The target is a Rieske domain-containing protein from Candidatus Marsarchaeota group 2.

Target sequence: MLTWVRLCSLRELEDGKPKGFNVRGRDLVALRVGSMVYVCDRWCTHEQGDMGMGWVEGTVITCPDHGSQFDLAKGGKNVLGPDGEPAGSVADLHVFDVRVEGAEVNVDI

Starting nanobody, numbered sequentially along the chain: EVQLVESGGGLVQTGDSLRLSCAASGSTLGIAAAAWFRQAPGKQRELVARVDKDGSTKYADFAKVRFTISRDTAKQTVYLQMSSLRPEDTAVYYCAVKIAGTSYWGQGTQVTVSS

The predicted pose of the binder on its target:
């Protein structure tokens, strides 16, 4: 069942700085890139590395543990697997629908 | 404003060693974590090595034996020692650091390894 939940105020998100949240017991990461906000699961699909500690370049976030990369603007698509394995080597990172309404960021969990 | 400047790249032959340096400036906050990435033509920028705040390191499989990441916190400088270089190591090497949770990237330094 999909329901919209308030995640945070937009000003809590610094551009390019991933921030962790727990909403309804689910660990999430939000990333603001310019005017867009992306929200994904916190734990890497490879071996649960903390994406809140990921290396960010644009909309691509790299897991700090083994270097899996996910493009949040492409629905969390795995664009590089762990240790340089090909794209698609692990499951895509789950990305949630987001609405920014005024100064509030809402997520469809 | 945080700036990272990589140096030490160049054209070398198979079997040579290189030491890359990355000097960070523009912040009074310390580097929490540092990493080197590399990008060969037509490929994604991939993690080579990282060093965390506590000094622990992690390497991609291709780098484990031949490369060593280190840092000098007093100089705000990150290093990558590369040994036994091979043509497949040819890439632009990028330094990345985390300061207060934000990732900062250098401009890249070219490493070219001829056979």
């Amino acid at each position: 069942m999909l329901t919209w939940v308030r995640l945070c105020s937009l000003r809590e998100l610094e551009d390019g700085k991933p921030k962790g949240f727990n909403v309804r017991g689910r660990d999430l990461v939000a990333l603001r890139v310019g005017s867009m906000v992306y929200v994904c699961d916190r734990w890497c699909t490879h071996e649960q590395g903390d994406m809140g500690m990921g290396w960010v370049e644009g909309t691509v976030i790299t897991c700090p543990d083994h270097g899996s990369q996910f493009d949040l603007a492409k629905g969390g698509k795995n664009v590089l697997g762990p240790d340089g394995e090909p794209a698609g080597s692990v499951a895509d990172l789950h990305v949630f629908d987001v609405r920014v309404e005024g100064a509030e960021v809402n997520v469809d969990i | 404003e945080v700036q990272l400047v990589e140096s030490g790249g160049g054209l070398v032959q198979t079997g040579d060693s290189l030491r890359l340096s990355c000097a960070a400036s523009g912040s009074t906050l310390g580097i929490a974590a540092a990493a080197w990435f590399r990008q060969a033509p037509g490929k994604q920028r991939e993690l080579v090595a990282r060093v965390d705040k506590d000094g622990s390191t992690k390497y991609a499989d291709f780098a484990k034996v031949r490369f060593t990441i280190s840092r000098d916190t007093a100089k705000q400088t990150v290093y990558l020692q590369m040994s036994s270089l091979r043509p497949e190591d040819t890439a632009v090497y990028y330094c990345a650091v985390k300061i207060a949770g934000t990732s900062y990237w250098g401009q890249g330094t070219q490493v070219t390894v001829s056979s």

All structures and changes in binding below come from computation, and none has been measured.

The first mutant, Ala96Trp in the nanobody's CDR3, is predicted to reduce binding greatly relative to the starting design, our baseline. Ala96 rests against the target's Trp55, and with tryptophan in its place no reliable complex emerges. The likely reason is that a second indole ring has no room beside the target's own.

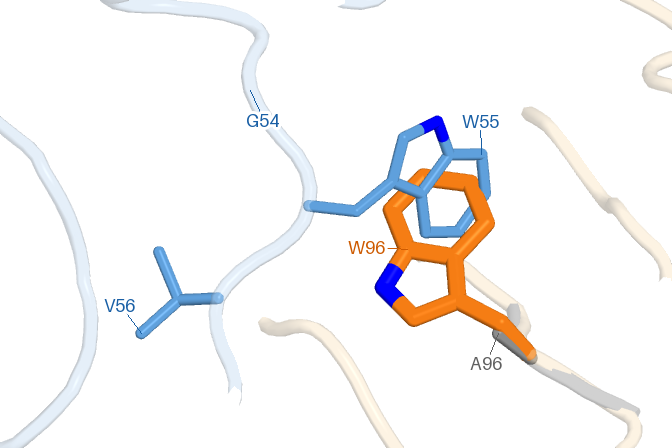
Ala96Trp laid onto the baseline's pose near target Gly54, Trp55 and Val56, with the old side chain gray, the new one orange and the target blue. These views use one predicted model apiece and draw its polar contacts as dashes; the text counts only contacts that most of the models share.

With Ala32Asp in CDR1, predicted affinity increases. Neither alanine nor aspartate makes a lasting contact with the target, so the interface does not explain the gain. An effect on loop shape or overall charge is possible. Asp32 joins the baseline.

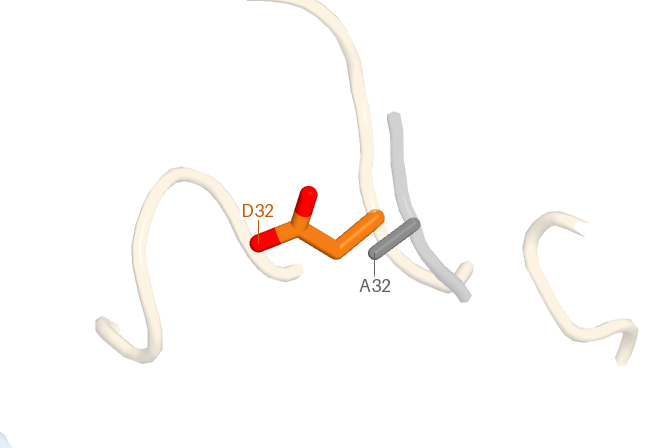
Ala32Asp, with no target residue close enough to be drawn.

Following Ala35Ile, the modelled complex is much less stable. This CDR1 position touches the target's Trp55 before and after, but framework residues Phe37, Arg45 and Leu47 lose contacts with target Trp55, Gln69 and Gly67, respectively. The branched side chain probably pushes the surfaces apart.

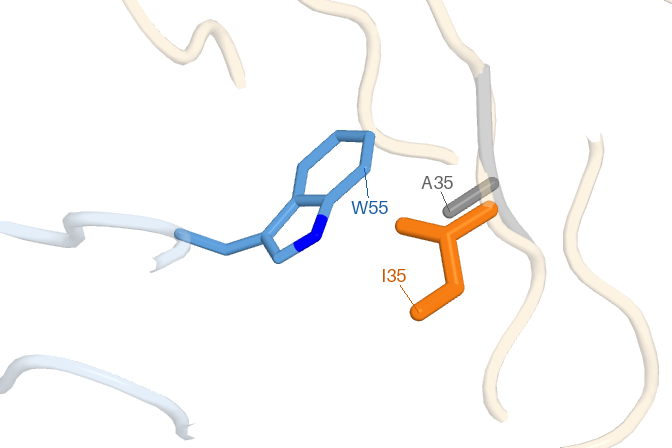
Ala35Ile beside target Trp55.

The pair Arg50Trp/Ser103Val appears unfavorable to predicted binding. In CDR2, Trp50 keeps the arginine's contact and hydrogen bond with the target's Pro64 and also leans on Asp65. In CDR3, Val103 gives up the serine's hydrogen bond to the backbone of target Val56 and touches Trp55 instead. Nearby, the binder's Lys98 loses its bond to Gly54, and its Trp105 leaves Trp55. Neither edit can be blamed alone.

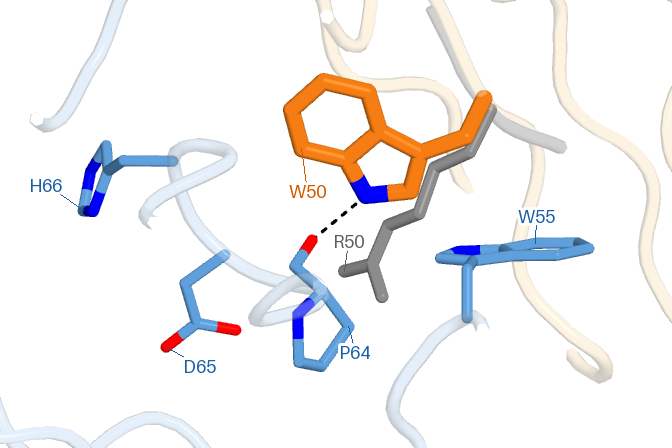
Arg50Trp with target Trp55, Pro64, Asp65 and His66.

Lys58Arg in CDR2 does essentially nothing to predicted binding. Lysine lies against the target's Asp65 and His66, while arginine hydrogen-bonds to the Asp65 backbone and to His66. New hydrogen bonds need not bring a gain, perhaps because they only replace bonds to water. The baseline keeps its lysine.

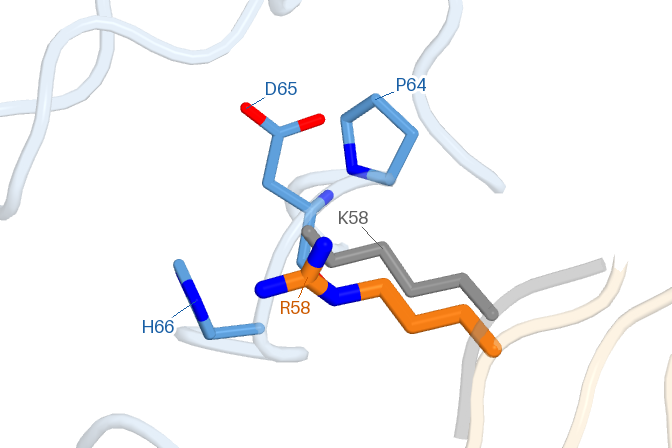
Lys58Arg near target Pro64, Asp65 and His66.

For Gly101Pro in CDR3, computed affinity falls sharply. Glycine only grazes the target's Lys17 and Pro18, and proline settles against Pro18. Farther away, however, the binder's Leu47, Arg50 and Asp61 lose contacts with target Gly67, Pro64 and Asp83. Proline restricts the backbone, and a stiffer loop may tilt the whole nanobody.

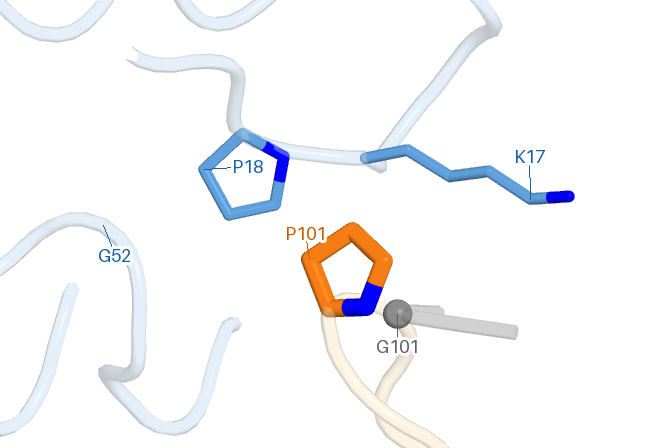
Gly101Pro near target Lys17, Pro18 and Gly52.

After Thr102Ile, the complex is predicted to be more stable. Threonine at this CDR3 position hardly reaches the target's Lys17, whereas isoleucine lies against both Glu14 and Lys17. These residues are charged at their tips, but their hydrocarbon stems can plausibly support a nonpolar neighbor. Ile102 is carried forward alongside Asp32.

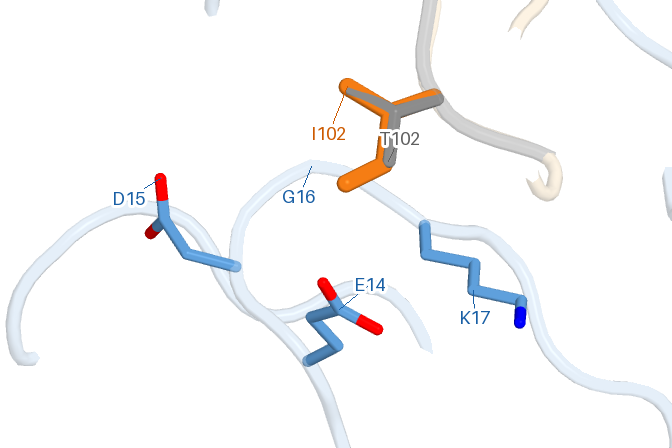
Thr102Ile beside the target loop from Glu14 to Lys17.

It seems that Ala96Leu/Ile102Tyr, placed in this baseline, is very unfavorable to predicted binding. Alanine touches the target's Trp55 and isoleucine its Glu14 and Lys17, but the mutant has no dependable binding geometry to compare. Crowding at position 96 would fit the earlier tryptophan result, although the two edits are not separated here.

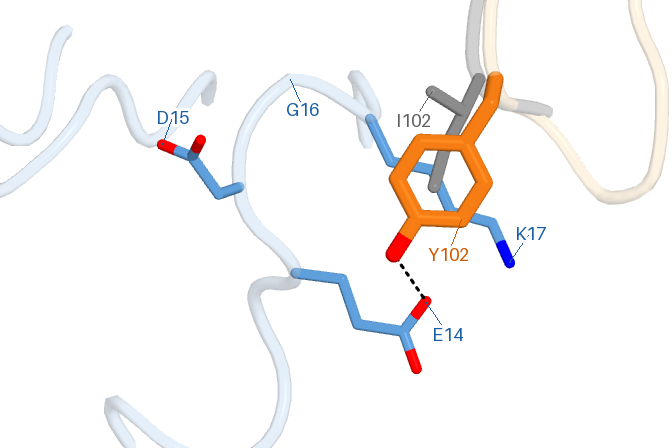
Ile102Tyr beside target Glu14, Asp15, Gly16 and Lys17.

Ser103Thr is expected to reduce binding greatly. Serine sits against the target's Val56 and hydrogen-bonds to its backbone, and with threonine the nanobody cannot be placed with confidence. Since threonine retains a hydroxyl, the added methyl group is the suspect. Yet the similarly shaped valine kept a bound arrangement in its double mutant, so size may not be the whole explanation.

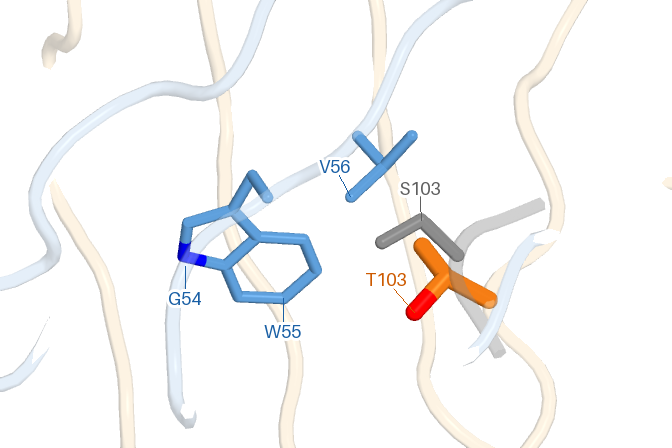
Ser103Thr laid onto the baseline's pose near target Gly54, Trp55 and Val56.

With Ala100Ile in CDR3, predicted affinity matches the baseline. Both residues make a backbone hydrogen bond with the target's Lys17, and the larger side chain finds no new partner. The binder's Gln44 loses its bond to target Gln69 at no evident cost. Ala100 stays.

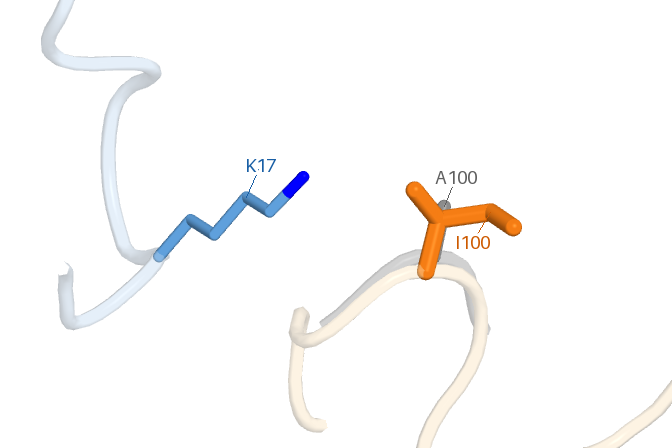
Ala100Ile beside target Lys17.

Following Ala33Lys/Lys58Thr, the modelled complex is far less stable. Lys33 in CDR1 still touches the target's Trp55, Thr58 only brushes the Asp65 that lysine rested on, and the binder's Gln44 again loses its bond to Gln69. A long, charged side chain may be awkward beside Trp55, but this mutant does not isolate that effect.

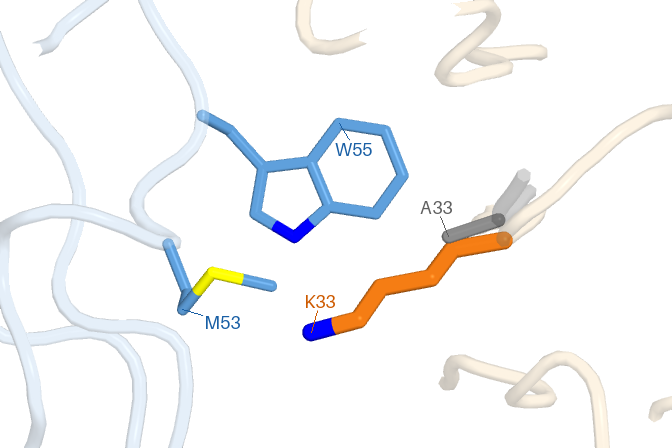
Ala33Lys near target Met53 and Trp55.

Ala96Phe appears strongly unfavorable to predicted binding. The alanine's contact with target Trp55 gives way to a model with no trustworthy interface. Tryptophan, leucine (in a pair) and phenylalanine now share this result, which suggests that the space fits little more than a methyl group.

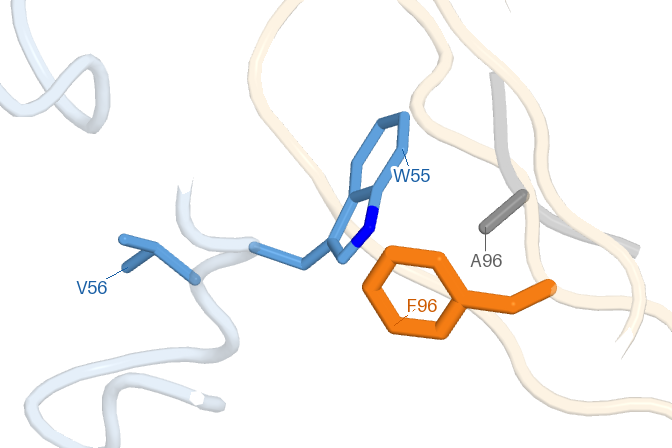
Ala96Phe near target Trp55 and Val56.

Lys58Arg/Lys98Gln is predicted to improve binding. Arg58 again hydrogen-bonds to the target's Asp65 backbone and His66. In CDR3, Gln98 does what lysine did, bonding to the backbone of target Met53 and Gly54 while lying against Trp55. A neutral amide may be cheaper to bury there than a charge. The neutral result for Lys58Arg on an earlier baseline points toward Gln98, though that edit is never tested alone. Both edits enter the baseline.

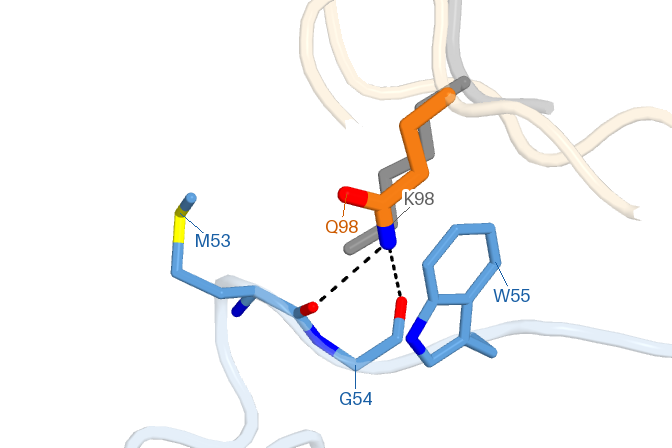
Lys98Gln with target Met53, Gly54 and Trp55.

For Ala35Met, computed affinity drops steeply. Alanine fits against the target's Trp55, while methionine leaves no well-defined complex. Both a flexible, unbranched chain and the branched isoleucine fare badly here, so the problem is probably volume.

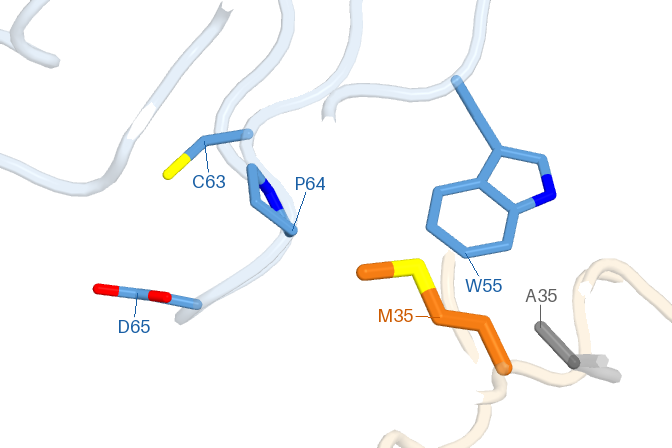
Ala35Met near target Trp55, Cys63, Pro64 and Asp65.

After Arg58Gly, the modelled complex is about equally stable. Glycine gives up the contacts with target Asp65 and His66, and the binder's Arg50 loses its salt bridge to Asp65. These interactions seem to contribute little overall, which again points to Gln98 in the earlier gain. The baseline retains Arg58.

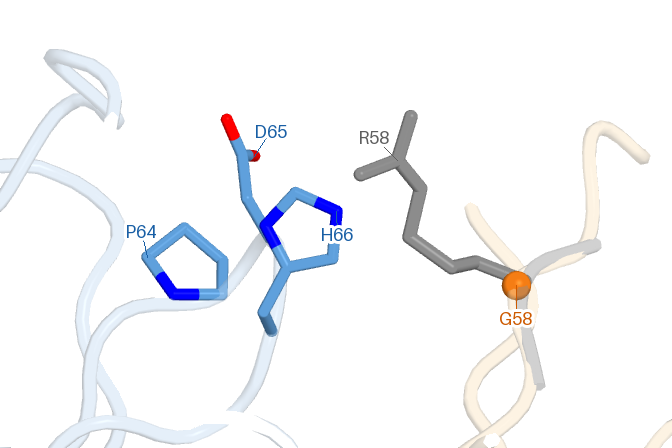
Arg58Gly near target Pro64, Asp65 and His66.

It seems that Ser103Trp is highly unfavorable to predicted binding. In place of the serine's close, hydrogen-bonded fit with target Val56, there is no convincing arrangement of the two proteins. An indole is presumably too large to sit so near the target's strand.

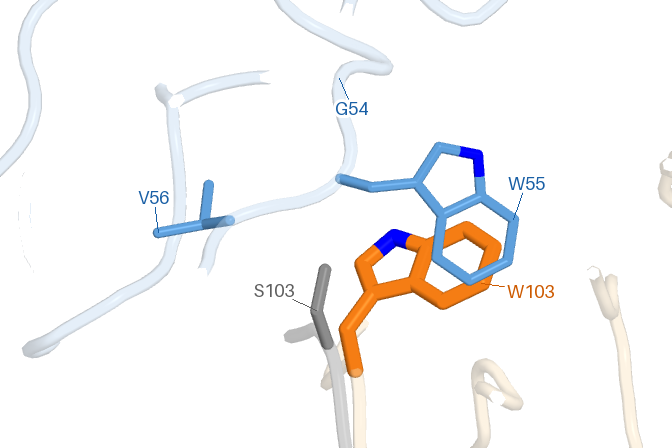
Ser103Trp laid onto the baseline's pose near target Gly54, Trp55 and Val56.

Ser103Ile is expected to reduce binding greatly. Again the serine's fit against target Val56 is replaced by an uncertain complex. Every substitute tried here is bulkier than serine and belongs to a poorer mutant, consistent with a tight site that suits a small hydrogen-bonding residue.

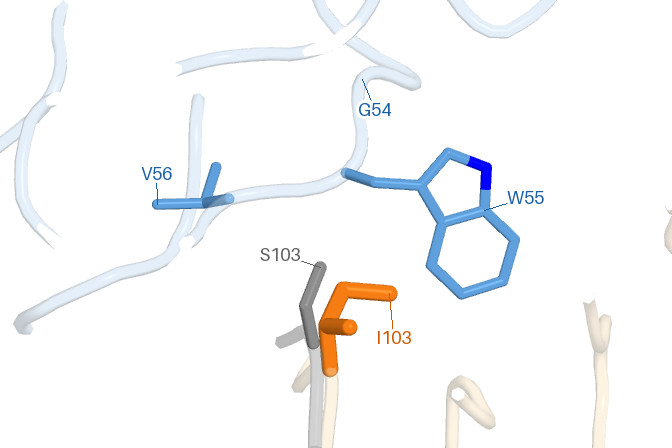
Ser103Ile laid onto the baseline's pose near target Gly54, Trp55 and Val56.

The best design overall is Ala32Asp/Lys58Arg/Lys98Gln/Thr102Ile. It has a confidently modelled interface and is predicted to bind far better than the starting nanobody.

Final sequence: EVQLVESGGGLVQTGDSLRLSCAASGSTLGIDAAAWFRQAPGKQRELVARVDKDGSTRYADFAKVRFTISRDTAKQTVYLQMSSLRPEDTAVYYCAVQIAGISYWGQGTQVTVSS

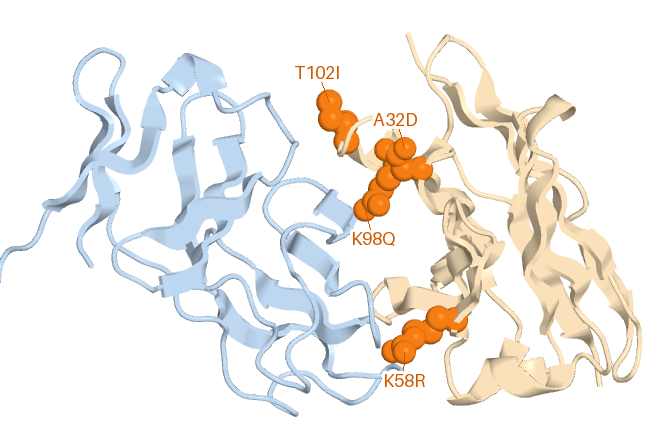
The whole final complex, with the target pale blue, the binder pale orange and the side chains that differ from the start as orange spheres.

The predictions favor a binder that leaves room for the target's Trp55. The binder's Ala33, Ala35, Phe37, Ala96, Gln98 and Trp105 surround this ring. Alanine is preferred at 35 and 96, and on weaker evidence at 33. Along the same target strand, the models favor serine at binder position 103, bonded to the Val56 backbone, and apparently neutral glutamine at 98, bonded to Met53 and Gly54. The binder's Arg45 keeps a salt bridge to target Glu57, and its Arg50 contacts Pro64 and Asp65, though neither is tested alone.

At the edge of the site, the predictions favor nonpolar isoleucine at binder position 102, against target Glu14 and Lys17. They also favor aspartate at 32, for reasons the contacts do not reveal. Positions 58 and 100 appear tolerant. The changes to avoid are added bulk at 35, 96 and 103, and proline in place of Gly101.